Refining a nanobody against an archaeal UPF0215 protein

The target is the archaeal UPF0215 protein AMDU4_FER2C00053G0020: MKSGLRILGLDDGPFKRDSDTKTVLVGVLMRVNSYVEGISVRNITVDGIDSTETILSMVYGRFREDIDFIMSNGITFAGFNIMDISTINQATGIPIISITRKKPDMDSMFSALELHFSDYAERIEILKKTSVNEIGYDGKKLYINCSGISQNEAIYLIKKTTVMGNIPEPIRMAHLIATAIINGESHGKT

The starting nanobody is: QVQLVESGGGSVQAGGSLRLSCAASGSISSFLVMAWFRQAPGKGREGVAVIYTSGIYFDAVKGRFTISQDNAKNTLYLQMNSLKPEDTAMYYCAAKGPNTEPRGRSFDSVFDYWGQGTQVTVSS

In silico complex, binder last:
Amino acid sequence: MKSGLRILGLDDGPFKRDSDTKTVLVGVLMRVNSYVEGISVRNITVDGIDSTETILSMVYGRFREDIDFIMSNGITFAGFNIMDISTINQATGIPIISITRKKPDMDSMFSALELHFSDYAERIEILKKTSVNEIGYDGKKLYINCSGISQNEAIYLIKKTTVMGNIPEPIRMAHLIATAIINGESHGKT
Amino acid sequence: QVQLVESGGGSVQAGGSLRLSCAASGSISSFLVMAWFRQAPGKGREGVAVIYTSGIYFDAVKGRFTISQDNAKNTLYLQMNSLKPEDTAMYYCAAKGPNTEPRGRSFDSVFDYWGQGTQVTVSS
């Protein structure tokens, strides 16, 4: 794996489900774990269907030729706005790693979608494309979904991009920035 | 075997407009993504606009170019306005089919099918 790789880290901002129709999606382009090269901010719709196209808009701006990998905090943003990692990888050629600390409860997610969304079948179809793999990292468990990258390469990249704890810096930075945009400040926990 | 054929290139004075067309031998609604690329003499090939099968599109040339498609005619368009000498290049149409793996990680490696190109020359 090349040193000096550029990683686009993605996370959404906080929102109030009962009153907010939008929040932010933040992309942070970093060299591995140290140097921030750029920040992109877009609006996304709470419980909408626009996260995939929003991420594509970040990639095709000034970032496309500079991005080696995408890392995200899960695939669900702003509630049930579900990112299609396979479509992003196929359309851009960029490998994607989605990371969570907790095992996704797919049955609960399917049930919630069926109860609350008239377009649930399309959202469930995106979720069914994912393949969550449990990995061990530094005595703890992580749950990853990958497209365009092997599990071994993904594990290596997670190790190279993590400074403290088990969350890669591109994701941690995206979280801090997204929270600060919405709340006016943020602090070092994600 | 998809064929893509560009047309509409030519010479134009700075500030002028051109519309490029890309005729496909098959249904363009079956492609995941289509794009226009350009290559100026002595330079690498660069993407200038991209459109997804959903109709969502992006333009890399500061709002001067608009990509669009007509599914009934199986034709992709690039409307080029406020042309500048720096836009002089060979322009290529490209398409990616569904369910194909990218051949590499560069943007041009995504696309399965390429046209032969059409020359655009913008004089000052």
């Amino acid at each position: 794996m090349k040193s000096g790789l550029r990683i686009l880290g993605l996370d959404d901002g906080p929102f109030k489900r009962d009153s907010d129709t939008k929040t932010v999606l933040v992309g942070v382009l970093m060299r591995v774990n140290s140097y921030v090269e750029g920040i992109s901010v877009r609006n996304i719709t709470v419980d909408g269907i626009d996260s995939t196209e929003t991420i594509l808009s970040m990639v095709y701006g000034r970032f496309r030729e500079d991005i080696d990998f995408i890392m995200s905090n899960g695939i669900t943003f702003a509630g049930f706005n579900i990112m299609d990692i396979s479509t992003i990888n196929q359309a851009t050629g960029i490998p994607i790693i989605s990371i969570t600390r907790k095992k996704p409860d797919m049955d609960s997610m399917f049930s919630a979608l069926e109860l609350h969304f008239s377009d649930y079948a399309e959202r469930i179809e995106i979720l069914k494309k994912t393949s969550v793999n449990e990995i061990g990292y530094d005595g703890k468990k992580l749950y990853i979904n990958c497209s365009g990258i092997s599990q071994n390469e993904a594990i290596y990249l997670i190790k190279k991009t993590t400074v403290m704890g088990n969350i890669p810096e591109p994701i941690r930075m995206a979280h801090l920035i997204a929270t600060a945009i919405i709340n006016g400040e943020s602090h070092g926990k994600t | 075997q998809v064929q893509l054929v560009e047309s509409g290139g030519g010479s134009v004075q700075a500030g002028g407009s051109l519309r490029l067309s890309c005729a496909a031998s098959g249904s363009i609604s079956s492609f995941l993504v289509m794009a226009w690329f350009r290559q100026a003499p002595g330079k690498g090939r660069e993407g200038v606009a991209v459109i997804y099968t959903s109709g969502i599109y992006f333009d890399a040339v500061k709002g001067r170019f608009t990509i669009s498609q007509d599914n009934a005619k199986n034709t992709l368009y690039l409307q080029m306005n406020s042309l500048k000498p720096e836009d002089t290049a060979m322009y290529y149409c490209a398409a990616k089919g569904p369910n194909t793996e990218p051949r590499g990680r560069s943007f041009d490696s995504v696309f399965d099918y390429w046209g032969q190109g059409t020359q655009v020359t913008v004089s000052s």

The site combines helices and loops. The nanobody's CDR2 loop meets the target's helical Glu53, Leu56 and Ser57 and the loop residue Tyr60. CDR1 rests against target Gln90 and Ala91, while CDR3 reaches Arg64, Thr92 and their surroundings. Numbering is sequential along each chain and follows no antibody scheme. All structures and binding changes here are computed, not measured. Each mutant is made from, and compared with, the working design, meaning the best so far.

The first mutant has glycine in place of Pro102 and phenylalanine in place of Val110, and it greatly impairs predicted binding. In CDR3, Pro102 lies against target Gln90 and Gly93, and Val110 against Thr92. The mutant cannot be placed reliably, perhaps because glycine loosens the loop or phenylalanine crowds it.

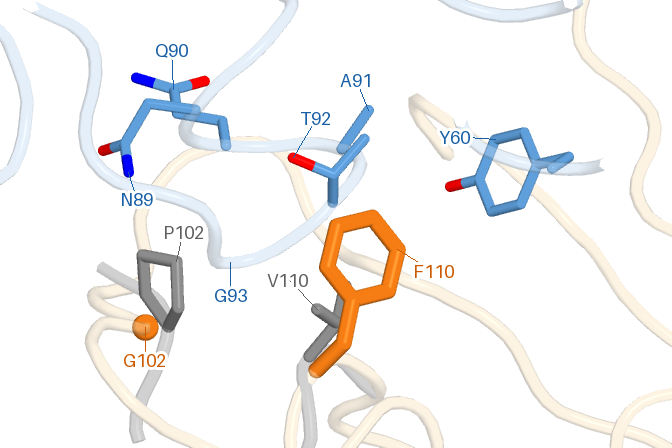
Gly102 and Phe110 near target Gln90, Thr92 and Gly93, with old side chains gray, new ones orange and target residues blue. In every panel, a dashed line is a polar contact in that particular model; some don't hold up in repeat predictions, and the text doesn't count them.

Next come alanine in place of Leu32, phenylalanine in place of both Val50 and Tyr52, and tyrosine in place of Phe107. The predicted outcome is a large loss of affinity. Leu32 touches target Gln90 and Ala91, and the other three surround target Tyr60, to which Tyr52 hydrogen-bonds. No dependable pose emerges, possibly because so much changes around one ring.

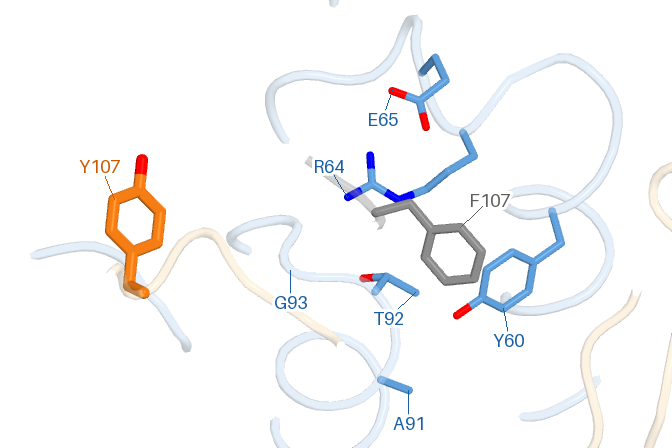
Tyrosine in place of Phe107, near target Tyr60 and Arg64.

With glycine in place of Thr100 and asparagine in place of Phe107, the interface is expected to become much weaker. Thr100 only grazes target Gln90, whereas Phe107 presses against Tyr60 and Arg64. A small polar amide is probably a poor replacement for that ring, though the new contacts are uncertain.

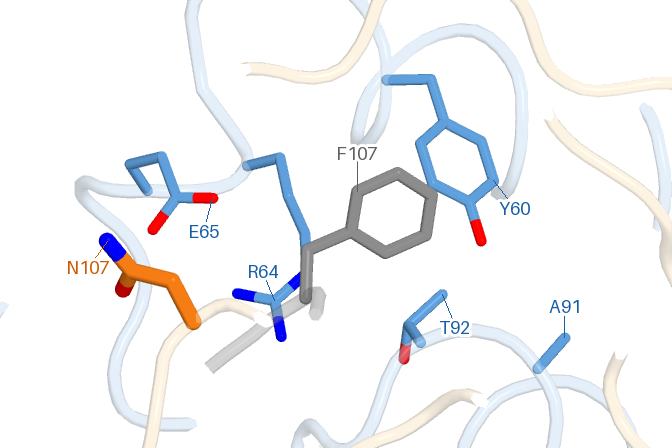
Asparagine in place of Phe107, near target Tyr60 and Arg64.

The mutant with glutamate in place of Arg105 and glycine in place of Phe107 falls far below the working design in predicted binding. Arg105 forms a salt bridge with target Glu153, which glutamate could repel, and glycine removes the ring beside target Tyr60. Either might explain why no convincing complex appears.

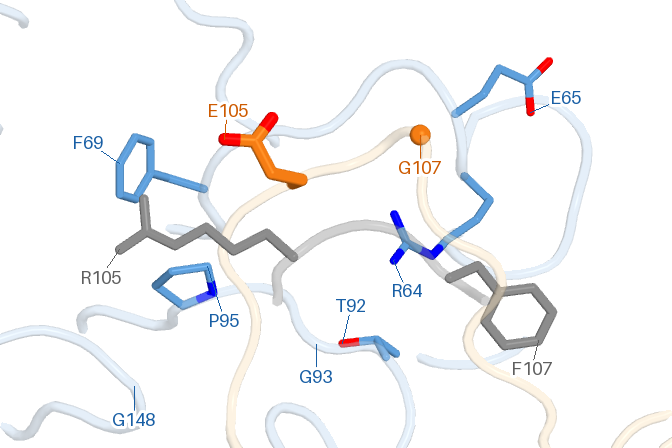
Glu105 and Gly107 near target Arg64, Phe69 and Pro95.

With isoleucine in place of Leu32 and arginine in place of Ser106, the computed strength of binding grows. Ile32 keeps target Ala91 but lets go of Gln90, and position 106 trades a faint touch on Arg64 for one on Glu65. Elsewhere, nanobody Val33 gains target Ala91 and Tyr52 gains Thr52 and Glu53, while the nanobody's Ile56, Phe58 and Pro102 lose some packing. Isoleucine's branching may reseat the interface, or arginine may suit the nearby acid. Both substitutions are carried forward.

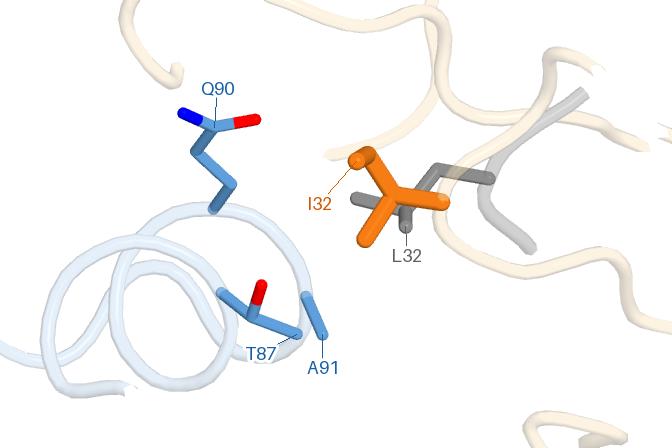
Isoleucine in place of Leu32, near target Thr87, Gln90 and Ala91.

Now take arginine in place of Tyr52, phenylalanine in place of Ile56, and valine in place of both Tyr57 and Pro102. As I read the prediction, this is a large gain for binding. Tyr52 lies against target Thr52, Glu53, Leu56 and Thr87. Arg52 keeps the Thr87 contact and adds a hydrogen bond there. Phe56 covers target Glu53, Leu56 and Ser57, where isoleucine covers Leu56, Ser57 and Tyr60. Val102 adds target Thr92 to its Gly93 contact, and Val57 loses tyrosine's slight touch on Gly61. Nanobody Val33 and Val110 give up some packing.

The backbone of nanobody residues 52 to 55 now hydrogen-bonds to target Glu53. Backbone NH groups cradle a carboxylate well, so this plausibly contributes, although no single substitution can take the credit. All four join the working design.

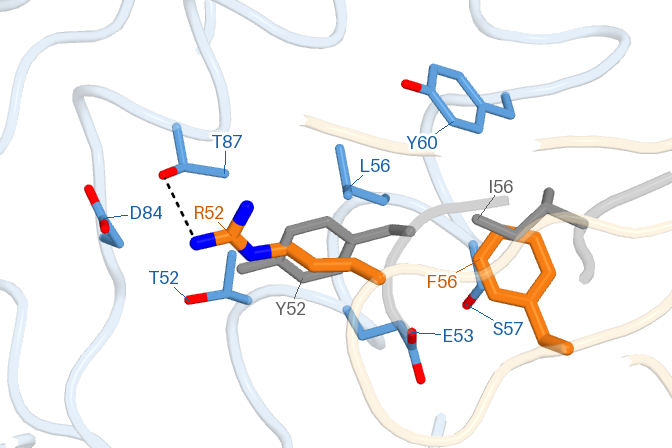
Arg52 and Phe56 near target Glu53, Leu56, Ser57 and Thr87.

Serine in place of Thr53, with proline in place of Arg105, severely impairs modelled binding. Thr53 holds target Glu53 through both backbone and side chain. Arg105 by now hydrogen-bonds to target Arg64 and the backbone of Glu65 and Ile67, and pairs with Asp68. Proline has neither the charge nor the donors for this. The nanobody docks differently, with Ser53 lacking a stable partner and the Pro105 backbone bonding to target Ser57.

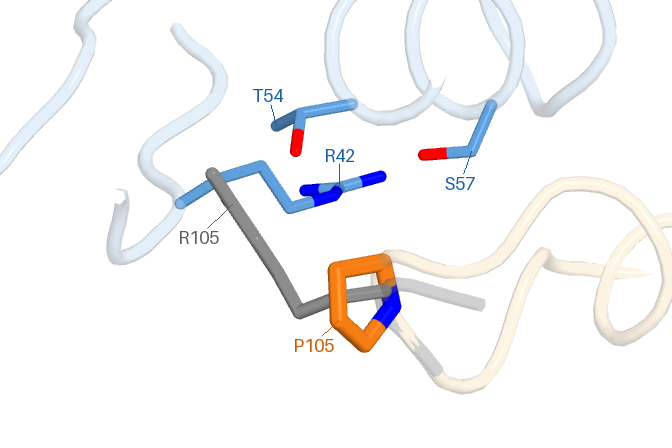
Proline in place of Arg105, overlaid near target Arg42, Thr54 and Ser57.

For phenylalanine in place of both Val50 and Ile51, the predicted outcome is a loss of affinity. Phe50 extends valine's contact with target Tyr60 to Leu56 and Ser57, while Phe51 loses a marginal touch on Glu53. Nanobody Arg52 gains a salt bridge to Glu53, but its backbone bond and the bonds from Ser54 disappear. The extra packing seems not to repay that disruption.

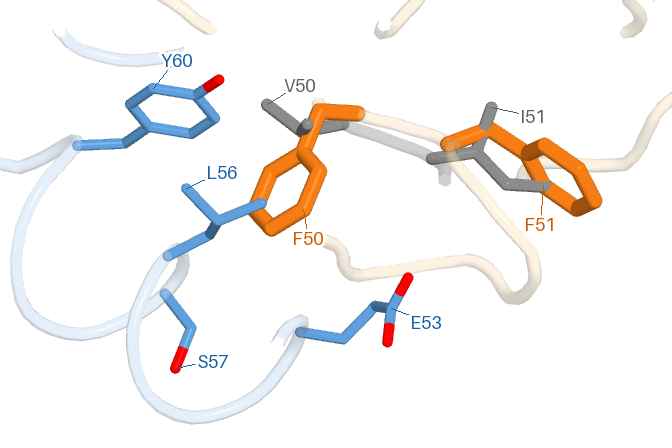
Phe50 and Phe51 near target Glu53, Leu56, Ser57 and Tyr60.

With tyrosine in place of both Phe56 and Arg105, the interface is expected to become much weaker. Tyr56 adds a hydroxyl to a ring lying on the target's Glu53 helix, and Tyr105 cannot supply the salt bridge to Asp68. Either could be costly, but there is no trustworthy pose to inspect.

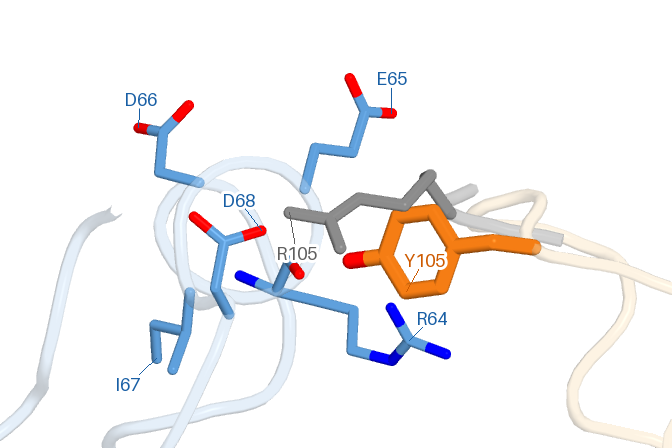
Tyrosine in place of Arg105, near target Arg64, Glu65 and Asp68.

The mutant with glutamate in place of Val102 and tryptophan in place of Gly104 greatly underperforms the working design in predicted binding. Val102 sits against target Thr92 and Gly93, and the Gly104 backbone bonds to Arg64. The new arrangement is uncertain, but such close approaches may tolerate charge or bulk poorly.

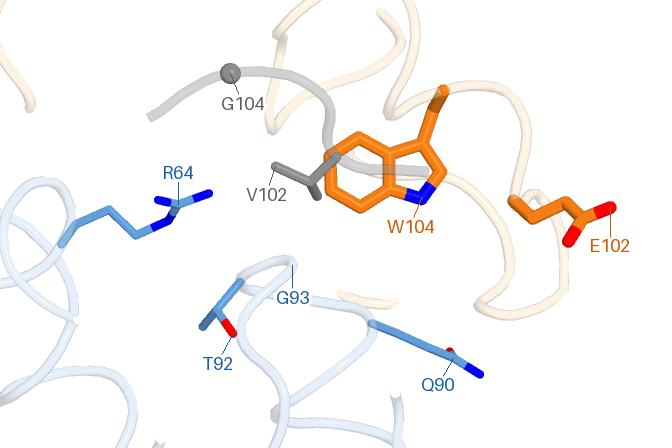
Glu102 and Trp104 near target Arg64, Thr92 and Gly93.

With tyrosine in place of Ser54 and aspartate in place of Arg105, computed binding strength shrinks sharply. Ser54 bonds to target Glu53, and Arg105 pairs with Asp68, which aspartate would likely repel. The nanobody adopts another pose, where Tyr54 bonds to the backbone of target Gln90 and Asp105 meets Arg42, Asn43 and Thr54.

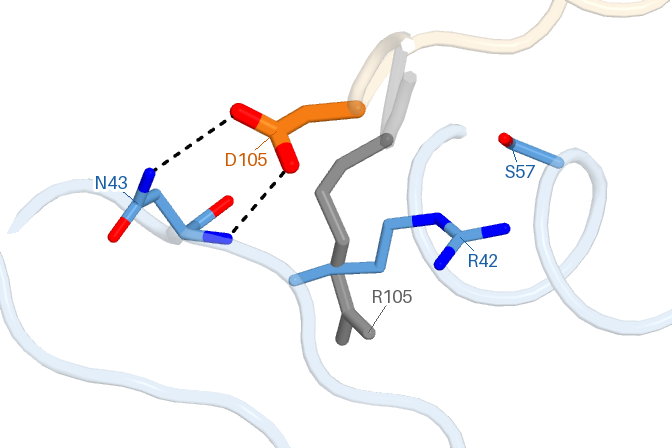
Aspartate in place of Arg105, overlaid near target Arg42 and Asn43.

Consider leucine in place of Val33, tyrosine in place of Thr53, asparagine in place of Arg106 and tryptophan in place of Val110. I read this prediction as a loss for binding. Leu33 and Trp110 turn glancing contacts into packing, both reaching target Leu56, while Asn106 loses the light touch on Glu65. Tyr53 keeps the backbone bond to target Glu53, but its side chain bonds to Asp84 instead and reaches Ile49 and Ile126. As the pose shifts, nanobody Ile32, Val50 and Phe56 lose target Ala91, Tyr60 and Leu56, respectively. The added bulk appears to displace useful contacts.

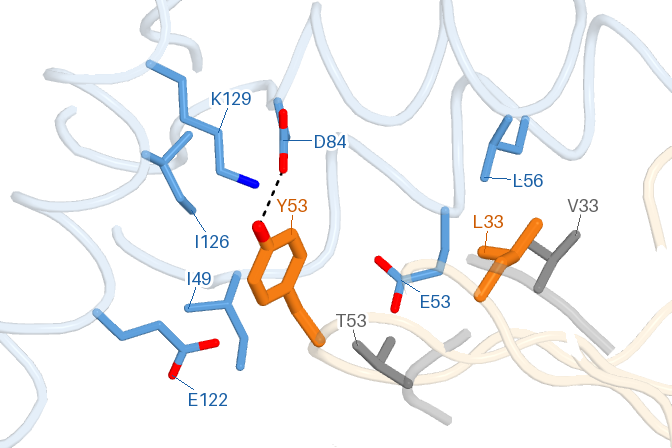
Tyr53 and Leu33 near target Ile49, Glu53, Leu56 and Asp84.

Lysine in place of Thr53, with phenylalanine in place of Pro98, greatly impairs predicted binding. The nanobody sits differently: position 53 gives up its bonds to target Glu53 and merely brushes Glu65, while position 98 moves from the edge of Gln90 onto Phe63. A complementary charge apparently does not guarantee a hold on Glu53.

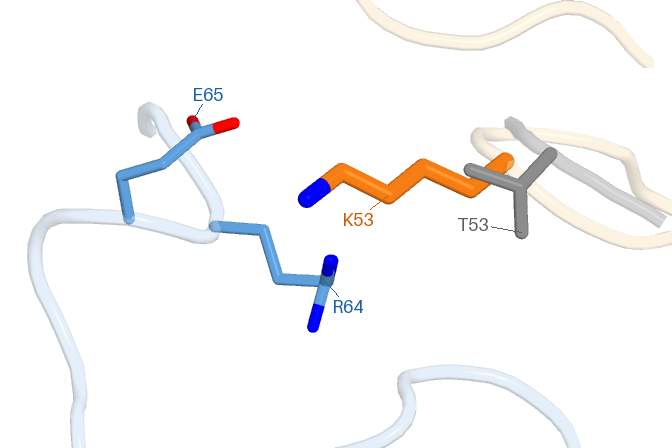
Lysine in place of Thr53, overlaid near target Arg64 and Glu65.

Next are valine in place of Thr53, serine in place of Gly55, lysine in place of Phe56 and tryptophan in place of Phe58. The predicted outcome is a large loss of affinity. The first three positions all contact target Glu53, and Phe58 rests on Tyr60 and Gly61. Losing threonine's hydroxyl, glycine's flexibility or the Phe56 ring could each matter, but no reliable structure distinguishes them.

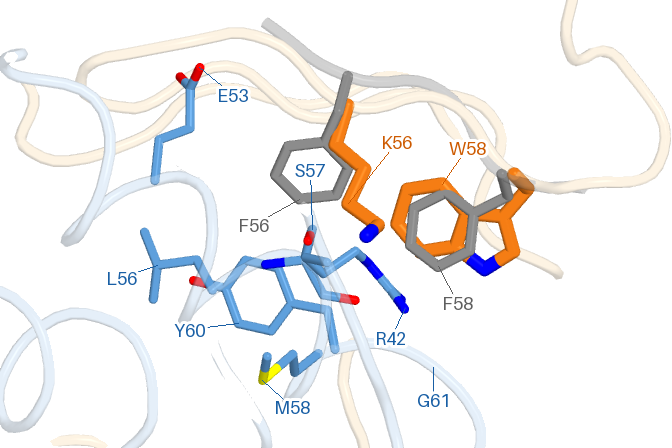
Lys56 and Trp58 near target Glu53, Leu56, Tyr60 and Gly61.

With tryptophan in place of Phe58 and leucine in place of Pro98, the interface is expected to become far weaker. Trp58 only skims target Tyr60 and Arg64, and Leu98, like proline, hardly reaches Gln90. The pose shifts, nanobody Phe56 slides onto target Tyr60 and Gly61, and Arg52, Thr53 and Gly55 of the nanobody lose their backbone bonds to Glu53. The larger ring may push CDR2 out of position.

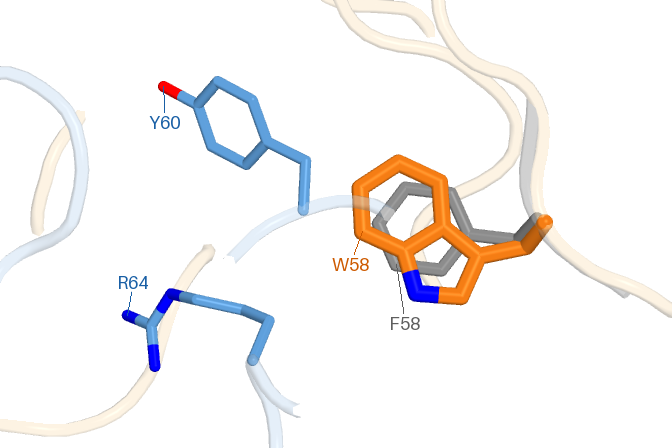
Tryptophan in place of Phe58, overlaid near target Tyr60 and Arg64.

The mutant with isoleucine in place of Phe58 and serine in place of Pro98 falls far short of the working design in predicted binding. Its placement is unresolved. Isoleucine may fit target Tyr60 and Gly61 less well than a flat ring does, or removing proline may loosen CDR3.

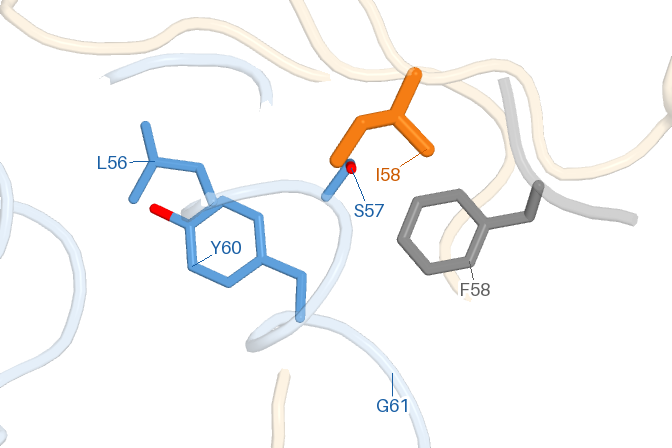
Isoleucine in place of Phe58, near target Tyr60 and Gly61.

The best design overall is the sixth mutant, carrying Ile32, Arg52, Phe56, Val57, Val102 and Arg106. Its interface is confidently modelled, and it is predicted to bind far better than the start.

Its sequence is: QVQLVESGGGSVQAGGSLRLSCAASGSISSFIVMAWFRQAPGKGREGVAVIRTSGFVFDAVKGRFTISQDNAKNTLYLQMNSLKPEDTAMYYCAAKGPNTEVRGRRFDSVFDYWGQGTQVTVSS

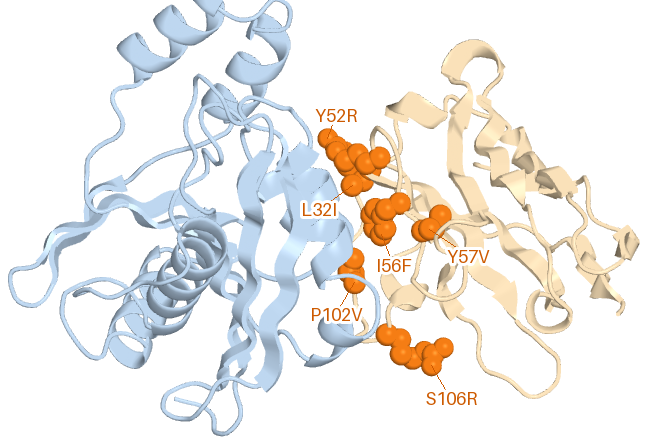
The final complex, with the target pale blue, the nanobody pale orange and substituted side chains as orange spheres.

Against this target, the predictions favor a CDR2 whose backbone wraps target Glu53, with small hydroxyl side chains at nanobody positions 53 and 54, glycine at 55 and Arg52 reaching target Thr87. They favor phenylalanine at 56 along the target helix, and Val50, Phe58 and Phe107 around target Tyr60. Branched hydrophobic residues at 32 and 102 suit the target stretch from Ala91 to Gly93, while Gly104 and a positive Arg105 engage the stretch from Arg64 to Asp68.

The predictions disfavor replacing Arg105, stripping the ring from 107, resizing Phe58, or adding bulk that disturbs the hold on Glu53, even when it brings new contacts. Because every mutant combines substitutions, these preferences for individual positions remain inferences.